# Fitting a minibinder to a HIT domain

This 71-residue minibinder covers a patch of a bacterial HIT domain-containing protein made of loops and a short stretch of helix. The patch is largely nonpolar, with exposed backbone groups available for hydrogen bonds.

Target sequence: MSDCVFCKIRDGQIPALKVYEDARTLCFMDINPLNSGHCLVVTKNHAATLFESDDEDLKAAIVTAKRVANALRSAVKPDGLNMLQANGAAAFQSVPHFHLHLIPRWTNDGKGFDWKTVAGDRGQIMKVSEKLGRVLAGGTA

Starting binder sequence: SEREELKELLLREFDRLADELGIEKNDDFYDVMELWAYAIAQAYGLDKEKALKQLASVIEWYKDNPDYPPQ

All structures and binding outcomes here are computational estimates, and none has been measured. Each variant is built on and compared with the working design, the best one so far. Target residues are always marked as such, and all others belong to the binder.

## Helix 2 and the target's loops

What does D31Y do in helix 2?

Prediction: Computed binding goes up, and D31Y enters the working design. The aspartate has no lasting contact, whereas the tyrosine lies against target I31 and hydrogen bonds to its backbone. Tyrosine probably suits this spot because it offers both a ring for the nonpolar side chain and a hydroxyl for the polar backbone.

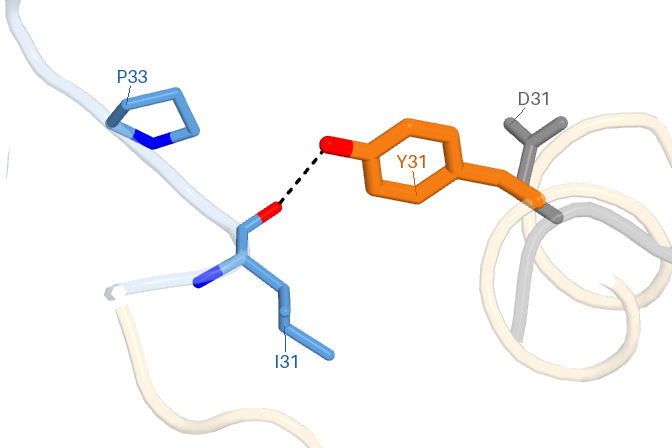
D31Y, with the old side chain in gray, the new one in orange and target I31 and P33 in blue. Dashes in these pictures mark polar contacts in a single prediction; a bond that most other predictions lack is treated as absent in the text.

How does A39T fare, two turns along the helix?

Prediction: It is expected to bind far worse, so alanine stays. A39 nestles against target P15 and A16, while the threonine variant cannot be placed reliably on the target. A branched, polar side chain may not fit a space suited to a methyl group.

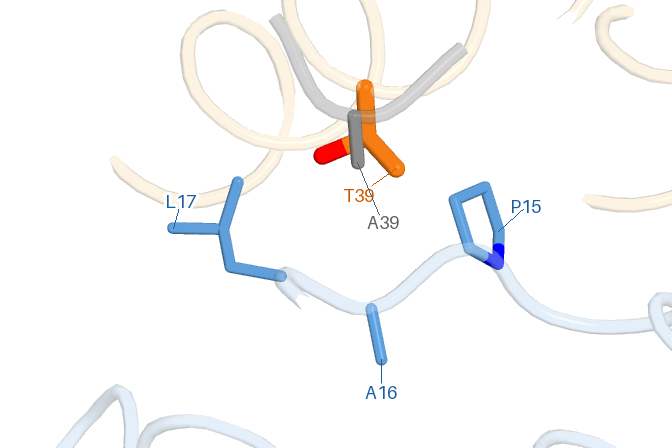
A39T beside target P15, A16 and L17.

What happens with Y31E?

Prediction: Computed binding falls sharply, and tyrosine is kept. No dependable binding arrangement emerges. Glutamate lacks the ring that covers target I31, and its charge is probably unwelcome beside that nonpolar side chain.

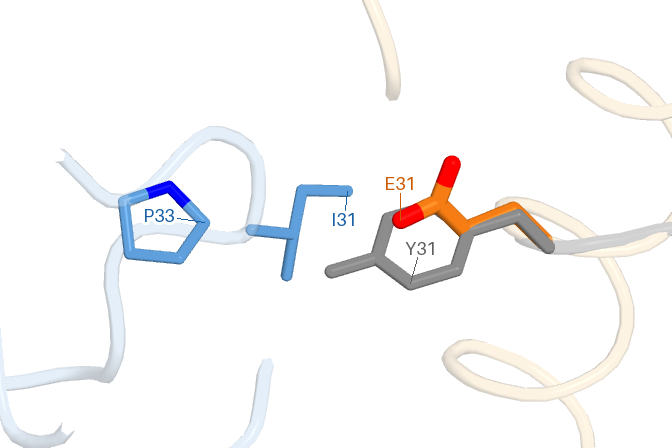
Y31E laid onto the earlier design's pose, near target I31 and P33.

And Y31R/Y38W?

Prediction: The pair underperforms badly in silico and is dropped. The original tyrosines touch target I31 and L17 respectively, and the variant's placement is uncertain. Another charge at position 31 is a plausible cause, but the bulkier tryptophan could also contribute.

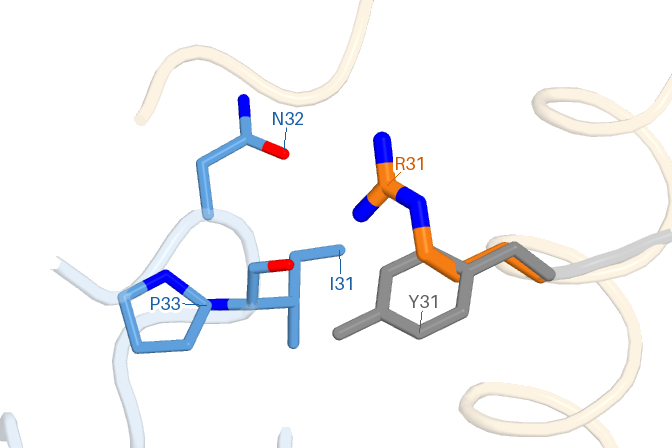
Y31R laid onto the earlier design's pose, near target I31, N32 and P33.

What comes of L35I/W36F, in the middle of helix 2?

Prediction: Computed binding is about level, and the working design stands. I35 keeps leucine's contact with target I31 and adds target L17. F36 still covers target I14 and P15 but, lacking tryptophan's ring NH, loses the hydrogen bond to the latter's backbone. Y68 also loses touch with target I31, so gains and losses may cancel.

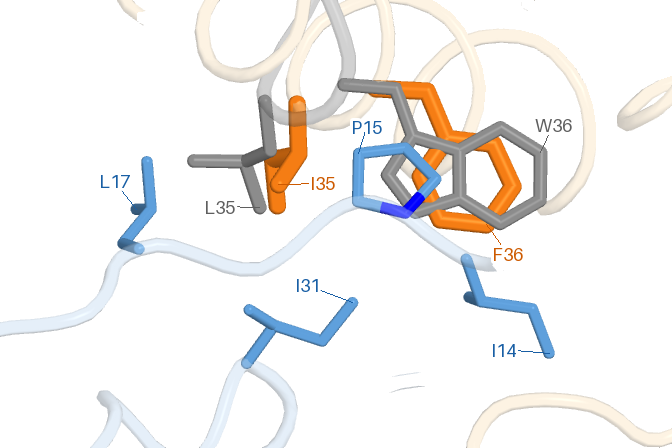
L35I/W36F with target I14, P15, L17 and I31.

## The tail and helix 2

How does I40M/Y68I compare?

Prediction: It is predicted to bind much worse and is set aside. In the working design, I40 in helix 2 meets target P15, and Y68 in the C-terminal tail rests on target V5 and I31. The variant has no trustworthy modelled complex, and either mutation could be responsible.

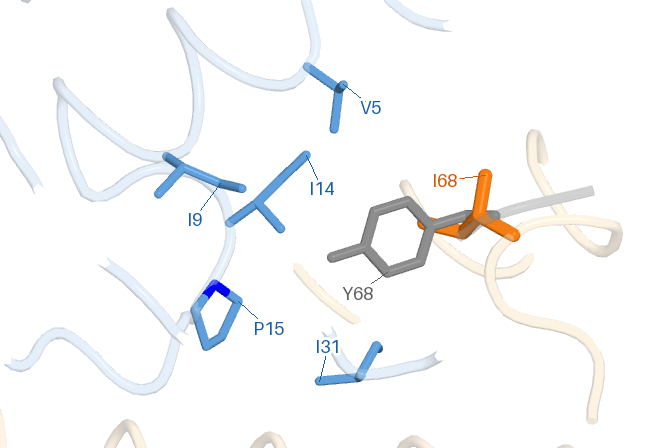
Y68I with target V5, I9, I14, P15 and I31.

What about Y68L alone?

Prediction: Computed binding goes down, so Y68 remains. Again the binder's position is unresolved. Since leucine is also hydrophobic, spanning target V5 and I31 may take the reach and flat face of a ring.

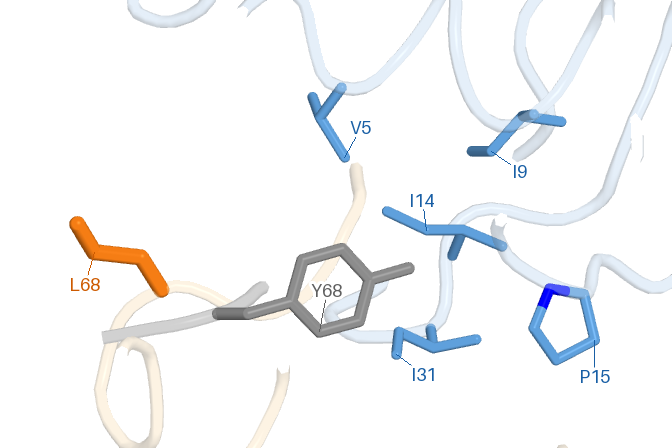
Y68L with target V5, I9, I14, P15 and I31.

What is the effect of A41V/P70K, in helix 2 and the tail?

Prediction: This variant outperforms the working design in silico and replaces it. Neither alanine nor valine at 41 has a steady target contact. P70 touches target V95 and forms a backbone hydrogen bond to target N32, whereas K70 only grazes the latter. The backbone hydrogen bond from Q71 to target S94 disappears too. The contacts do not explain the gain, and neither mutation can be credited alone.

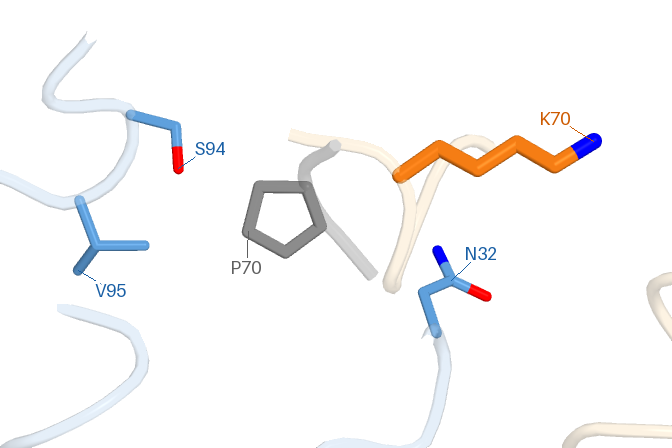
P70K near target N32, S94 and V95.

Does Q71S, at the tail's tip, change anything?

Prediction: Computed binding holds about steady, and glutamine stays. Q71 now has no persistent partner, and serine merely brushes target S94, suggesting that neither contributes much.

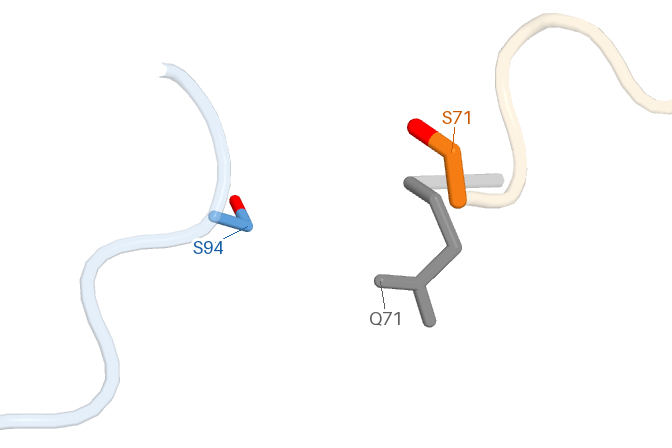
Q71S beside target S94.

## Helix 3 and its neighbours

Where does Y31D/W61F land?

Prediction: It falls far below the working design in silico and is discarded. Y31 engages target I31, and W61 in helix 3 spans target V5, K8 and I14. With both replaced, no clear binding mode is found. The reversal of D31Y probably accounts for some of the loss, but the share due to W61F is unknown.

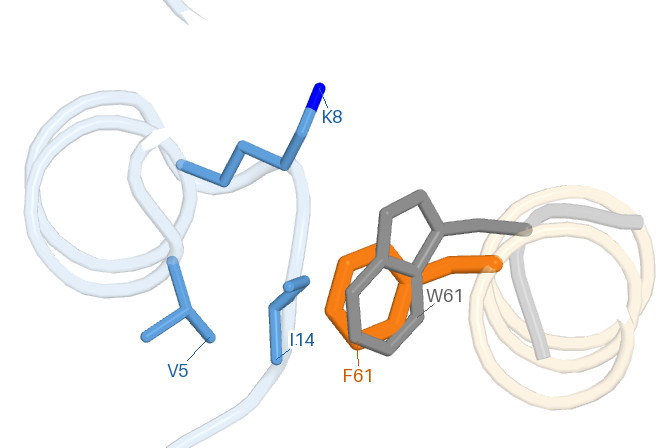
W61F with target V5, K8 and I14.

What if both mutations sit in helix 3, as in Q54M/W61F?

Prediction: Computed binding drops steeply, and neither is kept. Methionine retains the contact with target P15 and adds target Q13, but cannot supply glutamine's hydrogen bond to the backbone of target G12. The smaller ring of F61 still meets target K8 and I14 but misses target V5. Either loss could matter.

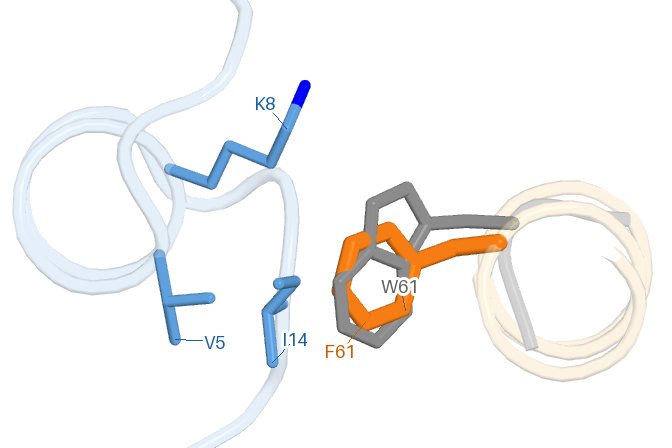
W61F, from the Q54M/W61F variant, with target V5, K8 and I14.

How does L35I/V58A do, with a mutation in each of helices 2 and 3?

Prediction: It is predicted to bind better and becomes the working design. I35 again reaches target L17 as well as target I31. A58 keeps valine's contact with target P15 but gives up target I14. In the tail, P69 trades its contact with target I31 for a backbone hydrogen bond to target N32. The smaller alanine may let the helices settle more comfortably, though neither mutation is tested alone.

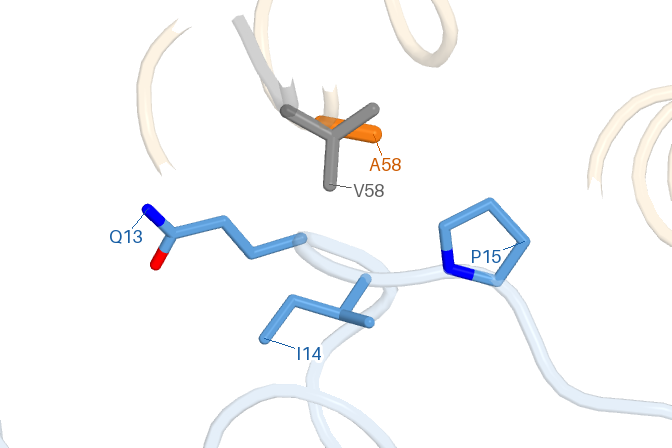
V58A beside target Q13, I14 and P15.

What does W61Y bring?

Prediction: Modelled binding is essentially unchanged, so tryptophan stays. Tyrosine covers the same target residues, V5, K8 and I14, while S57 picks up target Q13. Being a little longer than phenylalanine may help it stand in for tryptophan.

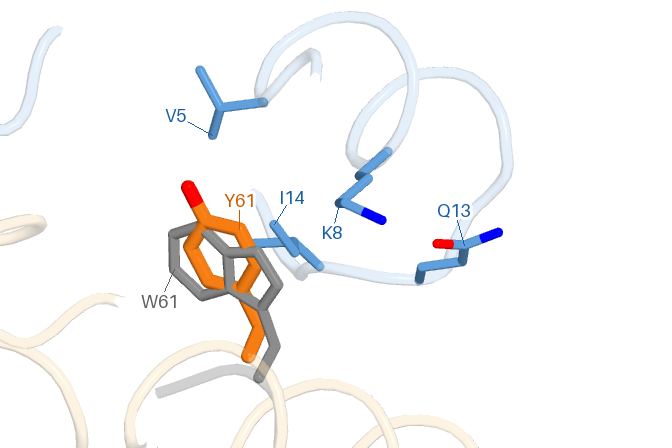
W61Y with target V5, K8, Q13 and I14.

## Across the helices and tail

What follows from I35L/W36L in helix 2?

Prediction: The variant is expected to bind far worse and is not retained. It has no reliable placement. Leucine at 35 served in earlier working designs, so suspicion falls mainly on W36L, which removes both the broad ring over target I14 and P15 and a hydrogen bond donor. Losing the reach of I35 to target L17 may add to the cost.

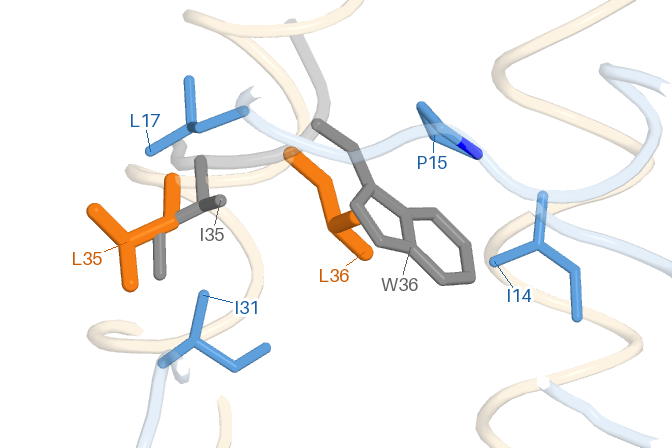
I35L/W36L with target I14, P15, L17 and I31.

How about I35W/P69S, in helix 2 and the tail?

Prediction: It underperforms in silico, leaving the working design as it is. W35 still touches target L17 and I31, and S69 preserves the backbone hydrogen bond to target N32. Elsewhere Q42 gains target L17, but W36 loses its hydrogen bond to target P15 and Y68 slips off target I31. The large new ring may be nudging its neighbours out of place, or serine may loosen the tail.

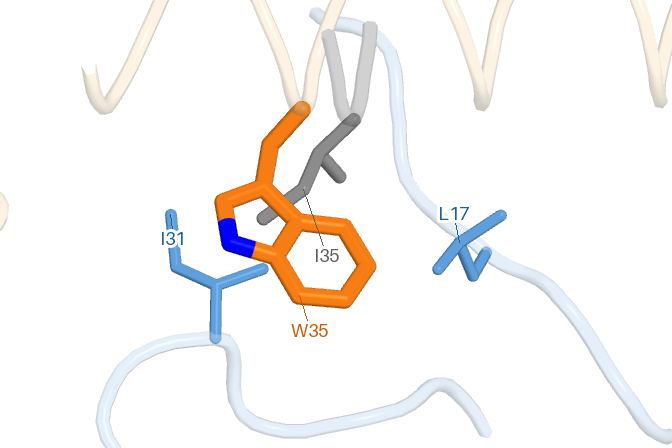
I35W beside target L17 and I31.

What does Q54Y/Q71R do, in helix 3 and the tail?

Prediction: Computed binding declines, and both glutamines stay. Y54 lies along target G12 through P15, hydrogen bonding to the backbone of target I14 instead of target G12. R71 rests on target S94, where Q71 only skims target N32, and P69 regains target I31. These broader contacts do not explain the decline.

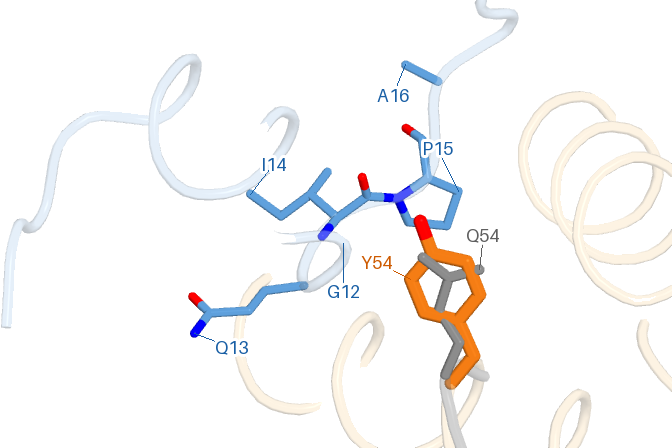
Q54Y with target G12, Q13, I14, P15 and A16.

## The whole interface

The best design overall carries D31Y/L35I/A41V/V58A/P70K. It is predicted to bind far better than the starting design, and its interface is modelled with confidence.

Final binder sequence: SEREELKELLLREFDRLADELGIEKNDDFYYVMEIWAYAIVQAYGLDKEKALKQLASAIEWYKDNPDYPKQ

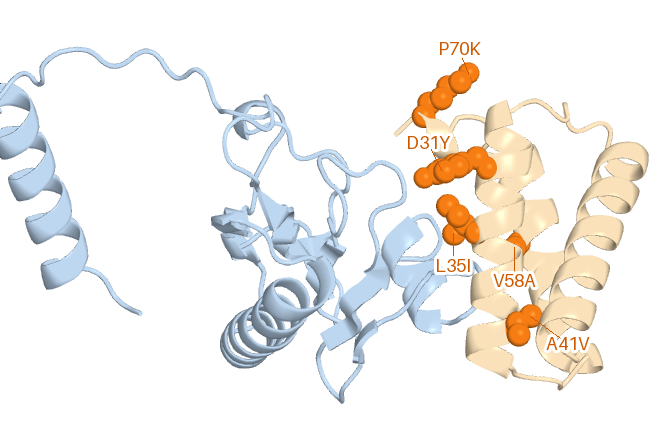
The final complex, with the target in pale blue, the binder in pale orange and side chains that differ from the start as orange spheres.

The predictions favor a binder that covers the target's nonpolar I14, P15, L17 and I31 while hydrogen bonding to the loop backbone. On helix 2, that means tyrosine at 31, a medium aliphatic side chain at 35, an aromatic ring at 36 and a small alanine at 39, with Y38 and I40 completing the face.

On helix 3, they favor tryptophan or tyrosine at 61, reaching target V5. Glutamine at 54, bonded to target G12, and alanine at 58 also appear suitable, though that evidence comes from paired mutations. In the tail, tyrosine is preferred at 68, while the tip accepts glutamine or serine.

The computed results argue against charge at 31, threonine at 39 and an aliphatic replacement at 68. Less certainly, they also disfavor tryptophan at 35, leucine at 36, methionine or tyrosine at 54 and phenylalanine at 61.